Engineer: The target is a PBP domain-containing protein from Bacteroidota, possibly a single domain of it: MENSNKTLKHTMARFLVLLLILLTAPQARAQDTLTAIAHQNGAPAALSFNELQSVLLGEKQRWSNGTKVVIALIKTNNTLGATICKVVFEMKPDELNKHWLALVFQGKASAPYFFNSVAELEDFISQNPGSIGITNKAVSTPNVRTVTIDRKDTI

The starting design is a 91-residue minibinder: NPGSVEIYSKDELKERVRKAGEFMIAQQGGTIEELKEQEKELEDEIRKYYESSEDDSEEDKRERKENIRLGKKFAREFFKEAMKEAAEAAQ

This is the structural model for those sequences.
């Protein structure tokens, strides 16, 4: 019976496939370092990842201090916006767009503000109490702070 | 009630459809190709919203179908005007 040769070939093929999977594994999120940022008045200094998702999906209308939640996001039609969809929302851009369309149509949440750049988003956050958003750059504006996610400064 | 839908008056529905269309343009852009896709997406979302209800009497089903019909009509009207404006701006 020639089963020994077939078994060895399958074992070698499985090792090669596993090695290829390890070599092609996506890098950790070190390529796109994302942070949550908020106006100093409104959002708490820390959230869990699930709490961040809930807020940014419009499921929370007010912070515990009564300030209205204001959501600021990069448009989903650019590379950073698409990365944020994947990393933060765990959605495709079209899925996030449809989520917000449903809430806006139903009047269940105030729509996010959308920006072409992190600089515009950060400037908006600096001027709007209760606002929160996602950036890939260090905070450089007064009144804006990093929100710790799961006890880490980055997502 | 998590599965409930709201039956809007004709005027309320028209206003909600207008606001949703403006939001989509702000979010996604306003080229002719983008507007065509947004019209289809909005019509589909209106249909999905009203088809999600679980507490349907026959009267509620009839009202939901009418809201779908009117909502899709208002979406087509909104995006027809938006596409007309986009075409004029391209000239």
């Amino acid at each position: 019976m020639e089963n020994s040769n077939k078994t060895l070939k399958h074992t070698m093929a499985r090792f090669l496939v596993l090695l290829l999977i390890l070599l092609t594994a996506p890098q950790a999120r070190a390529q796109d370092t994302l942070t949550a940022i908020a106006h100093q008045n409104g959002a708490p200094a820390a959230l869990s990842f699930n709490e961040l998702q809930s807020v940014l999906l419009g499921e929370k209308q007010r912070w515990s201090n009564g300030t209205k939640v204001v959501i600021a996001l990069i448009k989903t039609n650019n590379t950073l916006g698409a990365t944020i969809c994947k990393v933060v929302f765990e959605m495709k851009p079209d899925e996030l767009n449809k989520h917000w369309l449903a809430l806006v149509f139903q009047g269940k949440a105030s729509a996010p503000y959308f920006f072409n750049s992190v600089a515009e988003l950060e400037d908006f956050i600096s001027q709007n109490p209760g606002s929160i958003g996602i950036t890939n750059k260090a905070v450089s504006t007064p009144n804006v702070r990093t929100v710790t996610i799961d006890r880490k400064d980055t997502i | 009630n998590p599965g409930s839908v709201e039956i809007y008056s004709k005027d309320e529905l028209k206003e909600r459809v207008r606001k949703a269309g403006e939001f989509m343009i702000a979010q996604q852009g306003g080229t002719i190709e983008e507007l065509k896709e947004q019209e289809k997406e909005l019509e589909d979302e209106i249909r999905k919203y009203y088809e999600s209800s679980e507490d349907d009497s026959e009267e509620d089903k009839r009202e939901r179908k009418e809201n779908i019909r009117l909502g899709k009509k208002f979406a087509r009207e909104f995006f027809k005007e938006a596409m007309k404006e986009a075409a004029e701006a391209a000239q």

How does it sit?

Analyst: Two binder helices meet a largely hydrophobic helical patch on the target. Binder L13, R16, A20, I46 and Y49 surround target F105, while binder M24, L42 and E45 touch target L101. Binder F23 lies against target W100, V104 and F114, and binder Q27 hydrogen-bonds to target N97. Every structure and outcome here is a computed prediction, not a laboratory measurement.

Engineer: What does E45I do? This second-helix glutamate touches target L101 and A102.

Analyst: The mutant ranks about level with the start, which remains the reference. Isoleucine keeps target L101 and exchanges A102 for K98, probably an even trade.

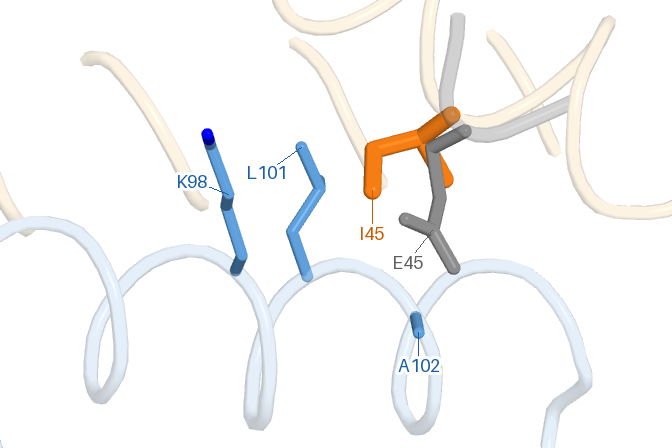
E45I beside target K98, L101 and A102, with the old side chain gray, the new one orange and target residues blue. In every panel, a dashed line is a polar contact in that particular model; the description keeps to bonds found in a majority of the models.

Engineer: And L42K, replacing a second-helix leucine that rests against target L101?

Analyst: It comes out far behind in the prediction, so leucine stays. The binder cannot be placed reliably, leaving no contacts to interpret. Lysine's long, positively charged side chain may be unwelcome here.

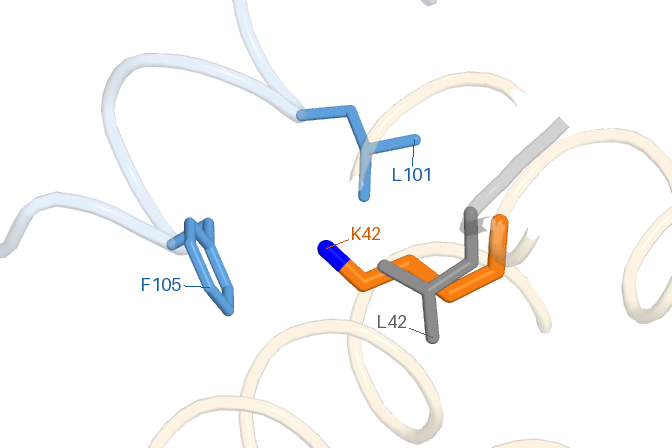
L42K with target L101 and F105.

Engineer: In the first helix, V17 only grazes target F105. What about V17L?

Analyst: The predicted effect is neutral, and the reference stands. Leucine meets the ring more fully, but binder I46 loses it and R16 loses a hydrogen bond, so the changes may cancel.

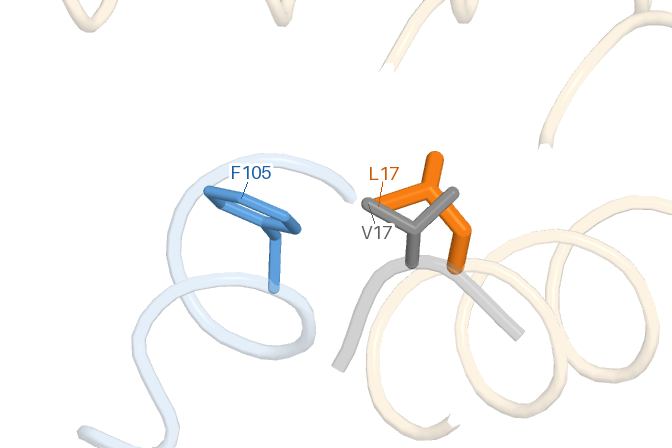
V17L beside target F105.

Engineer: M24V changes the first-helix methionine touching target L101. How does it fare?

Analyst: About the same, so methionine remains. Valine makes no lasting target contact, though binder F23 now reaches target L101, perhaps compensating.

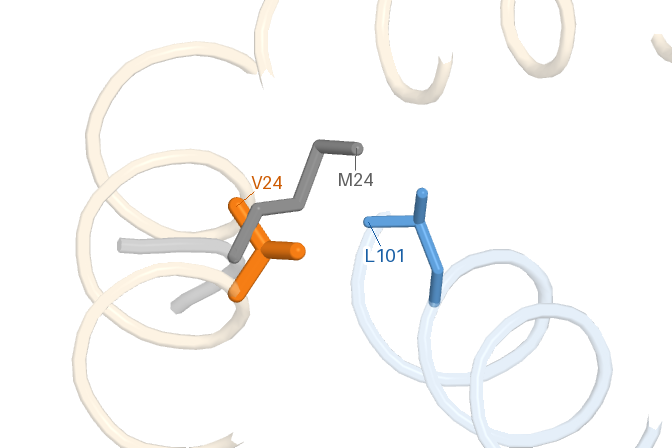
M24V with target L101.

Engineer: What about L13V, where the first-helix leucine leans on target F105?

Analyst: The ranking hardly moves, and the substitution is set aside. The shorter valine loses the ring while binder Y50 picks it up, suggesting that this contact is replaceable.

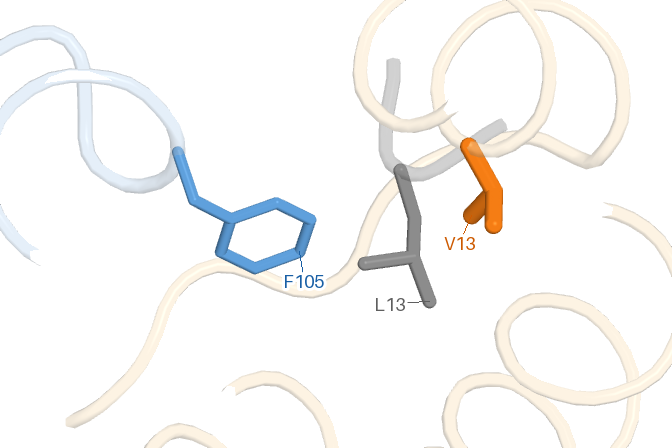
L13V with target F105.

Engineer: Back to the glutamate beside target L101 and A102: what does E45Q give?

Analyst: An essentially equal predicted binder, leaving the reference unchanged. Glutamine touches only target L101. The negative charge seems to matter little here.

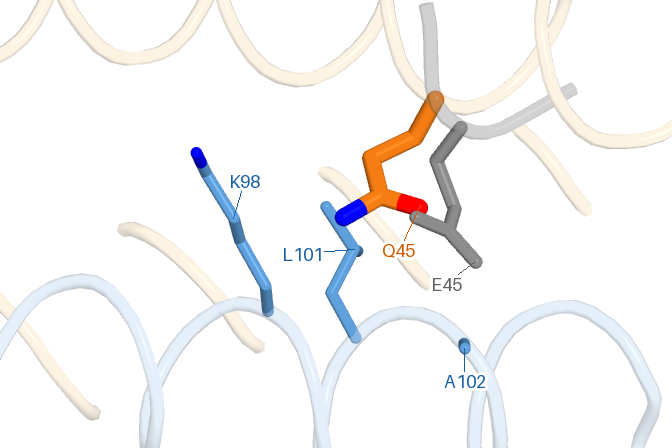
E45Q with target K98, L101 and A102.

Engineer: And M24L, at the methionine against target L101?

Analyst: This mutant ranks higher and becomes the reference. Leucine keeps that contact, and binder F23 joins it as L42 eases away. Plausibly, leucine offers reach that valine lacks, with less flexibility than methionine.

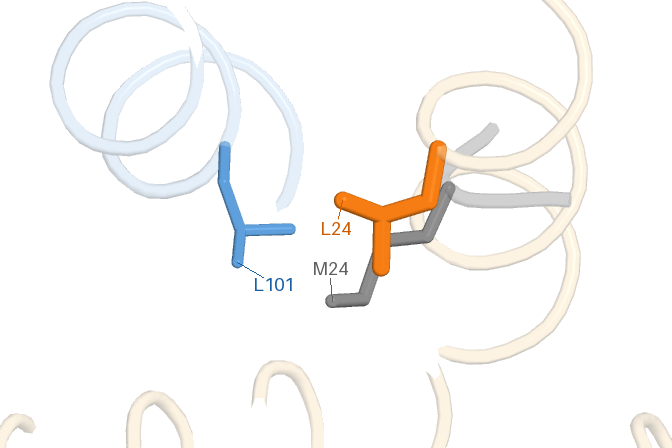
M24L beside target L101.

Engineer: Binder E45 still touches target L101 and A102. How does E45Y compare?

Analyst: It is expected to be a stronger binder and is carried forward. Tyrosine keeps both contacts, reaches target F105 and hydrogen-bonds to Q106. Binder Y8 also meets F105, while I46 loses it. A ring tipped with a hydroxyl apparently spans this patch as isoleucine and glutamine cannot.

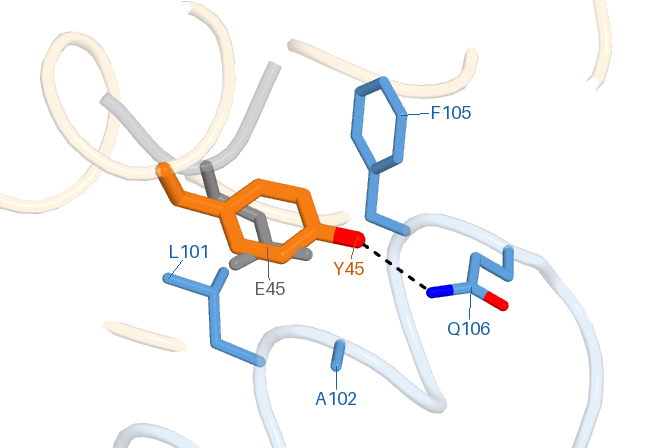
E45Y with target L101, A102, F105 and Q106.

Engineer: Binder L42 now only brushes target L101. What happens with L42D?

Analyst: It finishes roughly even in the prediction and is not kept. Aspartate has no stable target contact, and hydrogen bonds to target T76 and N77 disappear elsewhere. Leucine seems dispensable in this reference, so the contrast with lysine could reflect either the sign of the charge or the intervening substitutions.

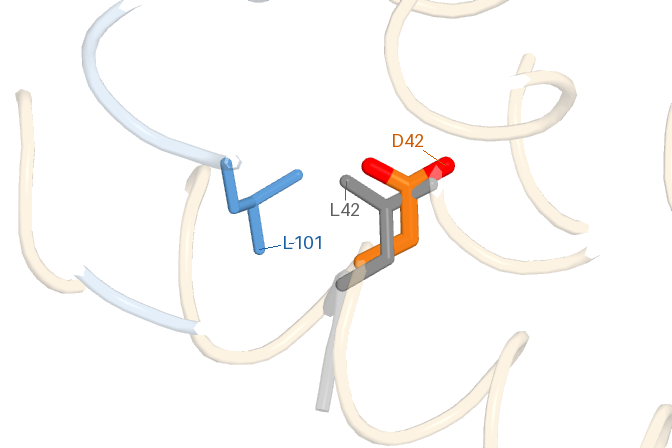
L42D with target L101.

Engineer: What about A26G, at a first-helix alanine that skims target K75 and F114?

Analyst: There is no appreciable predicted change, so alanine stays. Glycine is just as peripheral. Target N97 trades its hydrogen bond with binder Q27 for bonds with Q28 and E41, possibly balancing out.

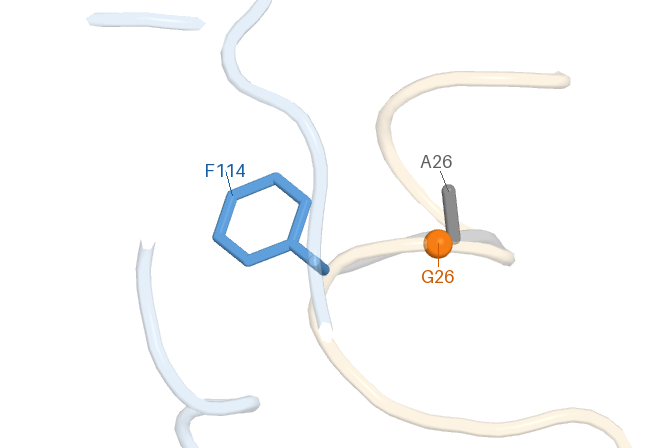
A26G near target F114.

Engineer: Its neighbor Q27 touches target N97 and F114, hydrogen-bonds to N97, and shares a backbone-to-backbone hydrogen bond with target T76. What does Q27N do?

Analyst: The predicted effect is positive, making this the reference. Asparagine retains the N97 bond and F114 contact, and bonds to both the backbone and side chain of target T76. The shorter amide likely fits this polar loop more closely.

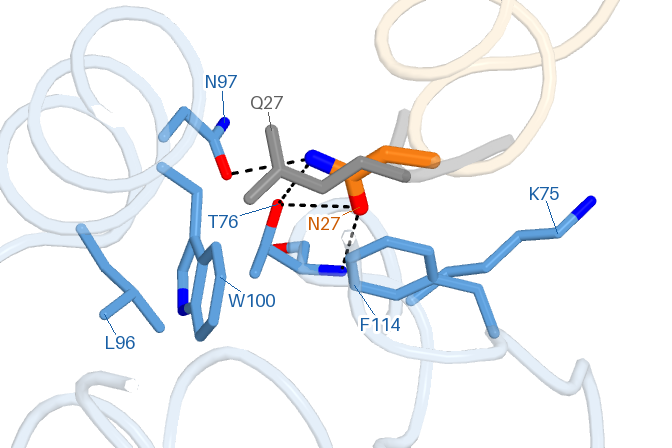
Q27N among target K75, T76, L96, N97, W100 and F114.

Engineer: In this reference, second-helix I46 touches target F105 again. How about I46Y?

Analyst: That is a far poorer predicted binder, so isoleucine is retained. Tyrosine still touches F105, and the contacts do not explain the drop. Its bulk might disturb how the binder's helices fit together.

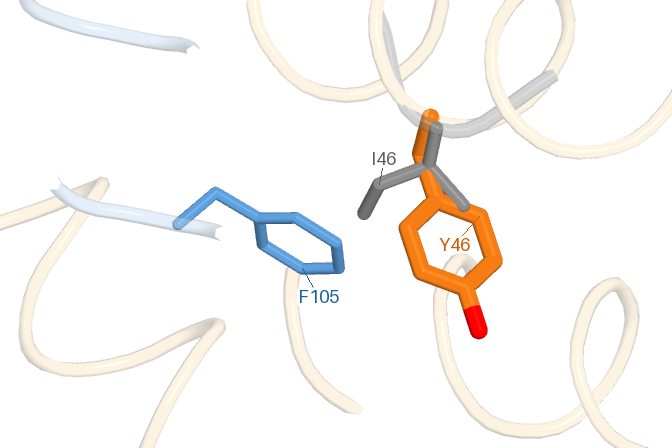
I46Y beside target F105.

Engineer: Y8W alters a binder loop residue lying against target F105. Where does it rank?

Analyst: Alongside the reference, which keeps tyrosine. Tryptophan adds target Q106, but binder R16 exchanges its bonds to the backbone of target F105 and Q106 for one to V104, perhaps offsetting the extra contact.

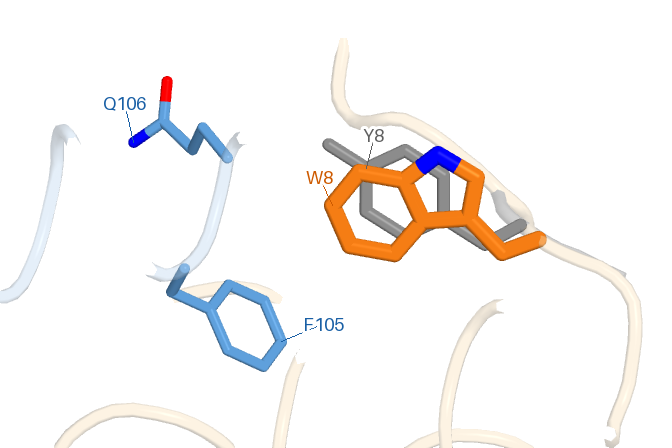
Y8W with target F105 and Q106.

Engineer: And N27W, replacing the asparagine that bonds to target T76 and N97 and touches F114?

Analyst: It ranks lower, so asparagine stays. Tryptophan spreads across target K75, T76, L96, N97, W100 and F114 and still bonds to T76, but loses the bonds to N97 and the T76 backbone. Well-placed polar groups seem to count for more here than coverage.

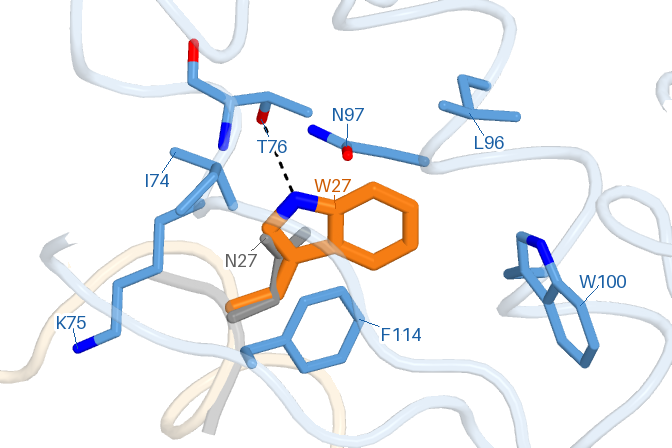
N27W among target I74, K75, T76, L96, N97, W100 and F114.

Engineer: First-helix R16 lies against target F105 and bonds to the backbone of F105 and Q106. What does R16T do?

Analyst: Predicted binding is much the same, and arginine remains. Threonine still touches the ring and bonds to the backbone of target V104 and F105, so a small polar residue can apparently serve too.

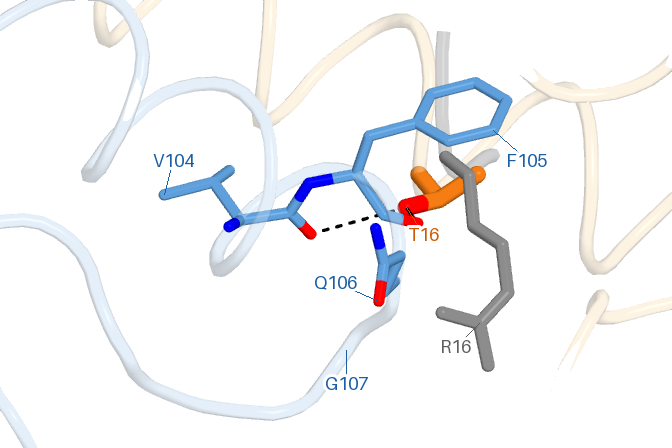
R16T with target V104, F105, Q106 and G107.

Engineer: Which design is best overall?

Analyst: The one carrying M24L, Q27N and E45Y, which ranks far above the start and has a confidently predicted interface: NPGSVEIYSKDELKERVRKAGEFLIANQGGTIEELKEQEKELEDYIRKYYESSEDDSEEDKRERKENIRLGKKFAREFFKEAMKEAAEAAQ

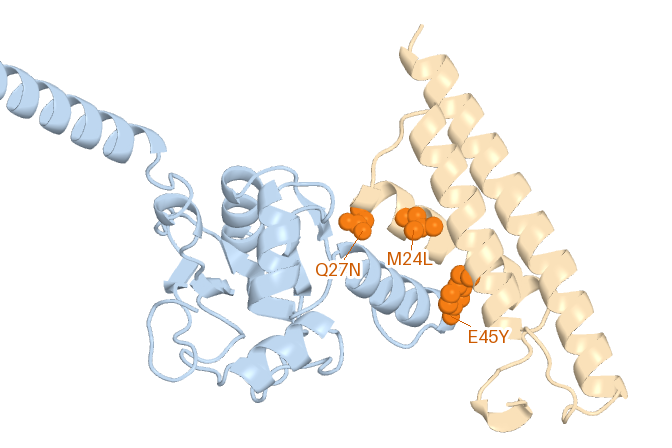
The final complex, with the target pale blue, the binder pale orange and the M24L, Q27N and E45Y side chains as orange spheres.

Engineer: So what does this target want from a binder?

Analyst: The predictions favor hydrophobic cover for target L101 and F105, edged with hydrogen bonds. That means leucine at binder position 24, tyrosine at 45 to bridge both residues and bond to target Q106, and a short amide at 27 for target T76 and N97. Binder F23 and Y49 supply further aromatic contacts, although no mutant tests them. Positions 8, 13, 16, 17 and 26 tolerate the substitutions tried without benefit. The predictions argue against tryptophan at 27 and, much more sharply, lysine at 42 and tyrosine at 46.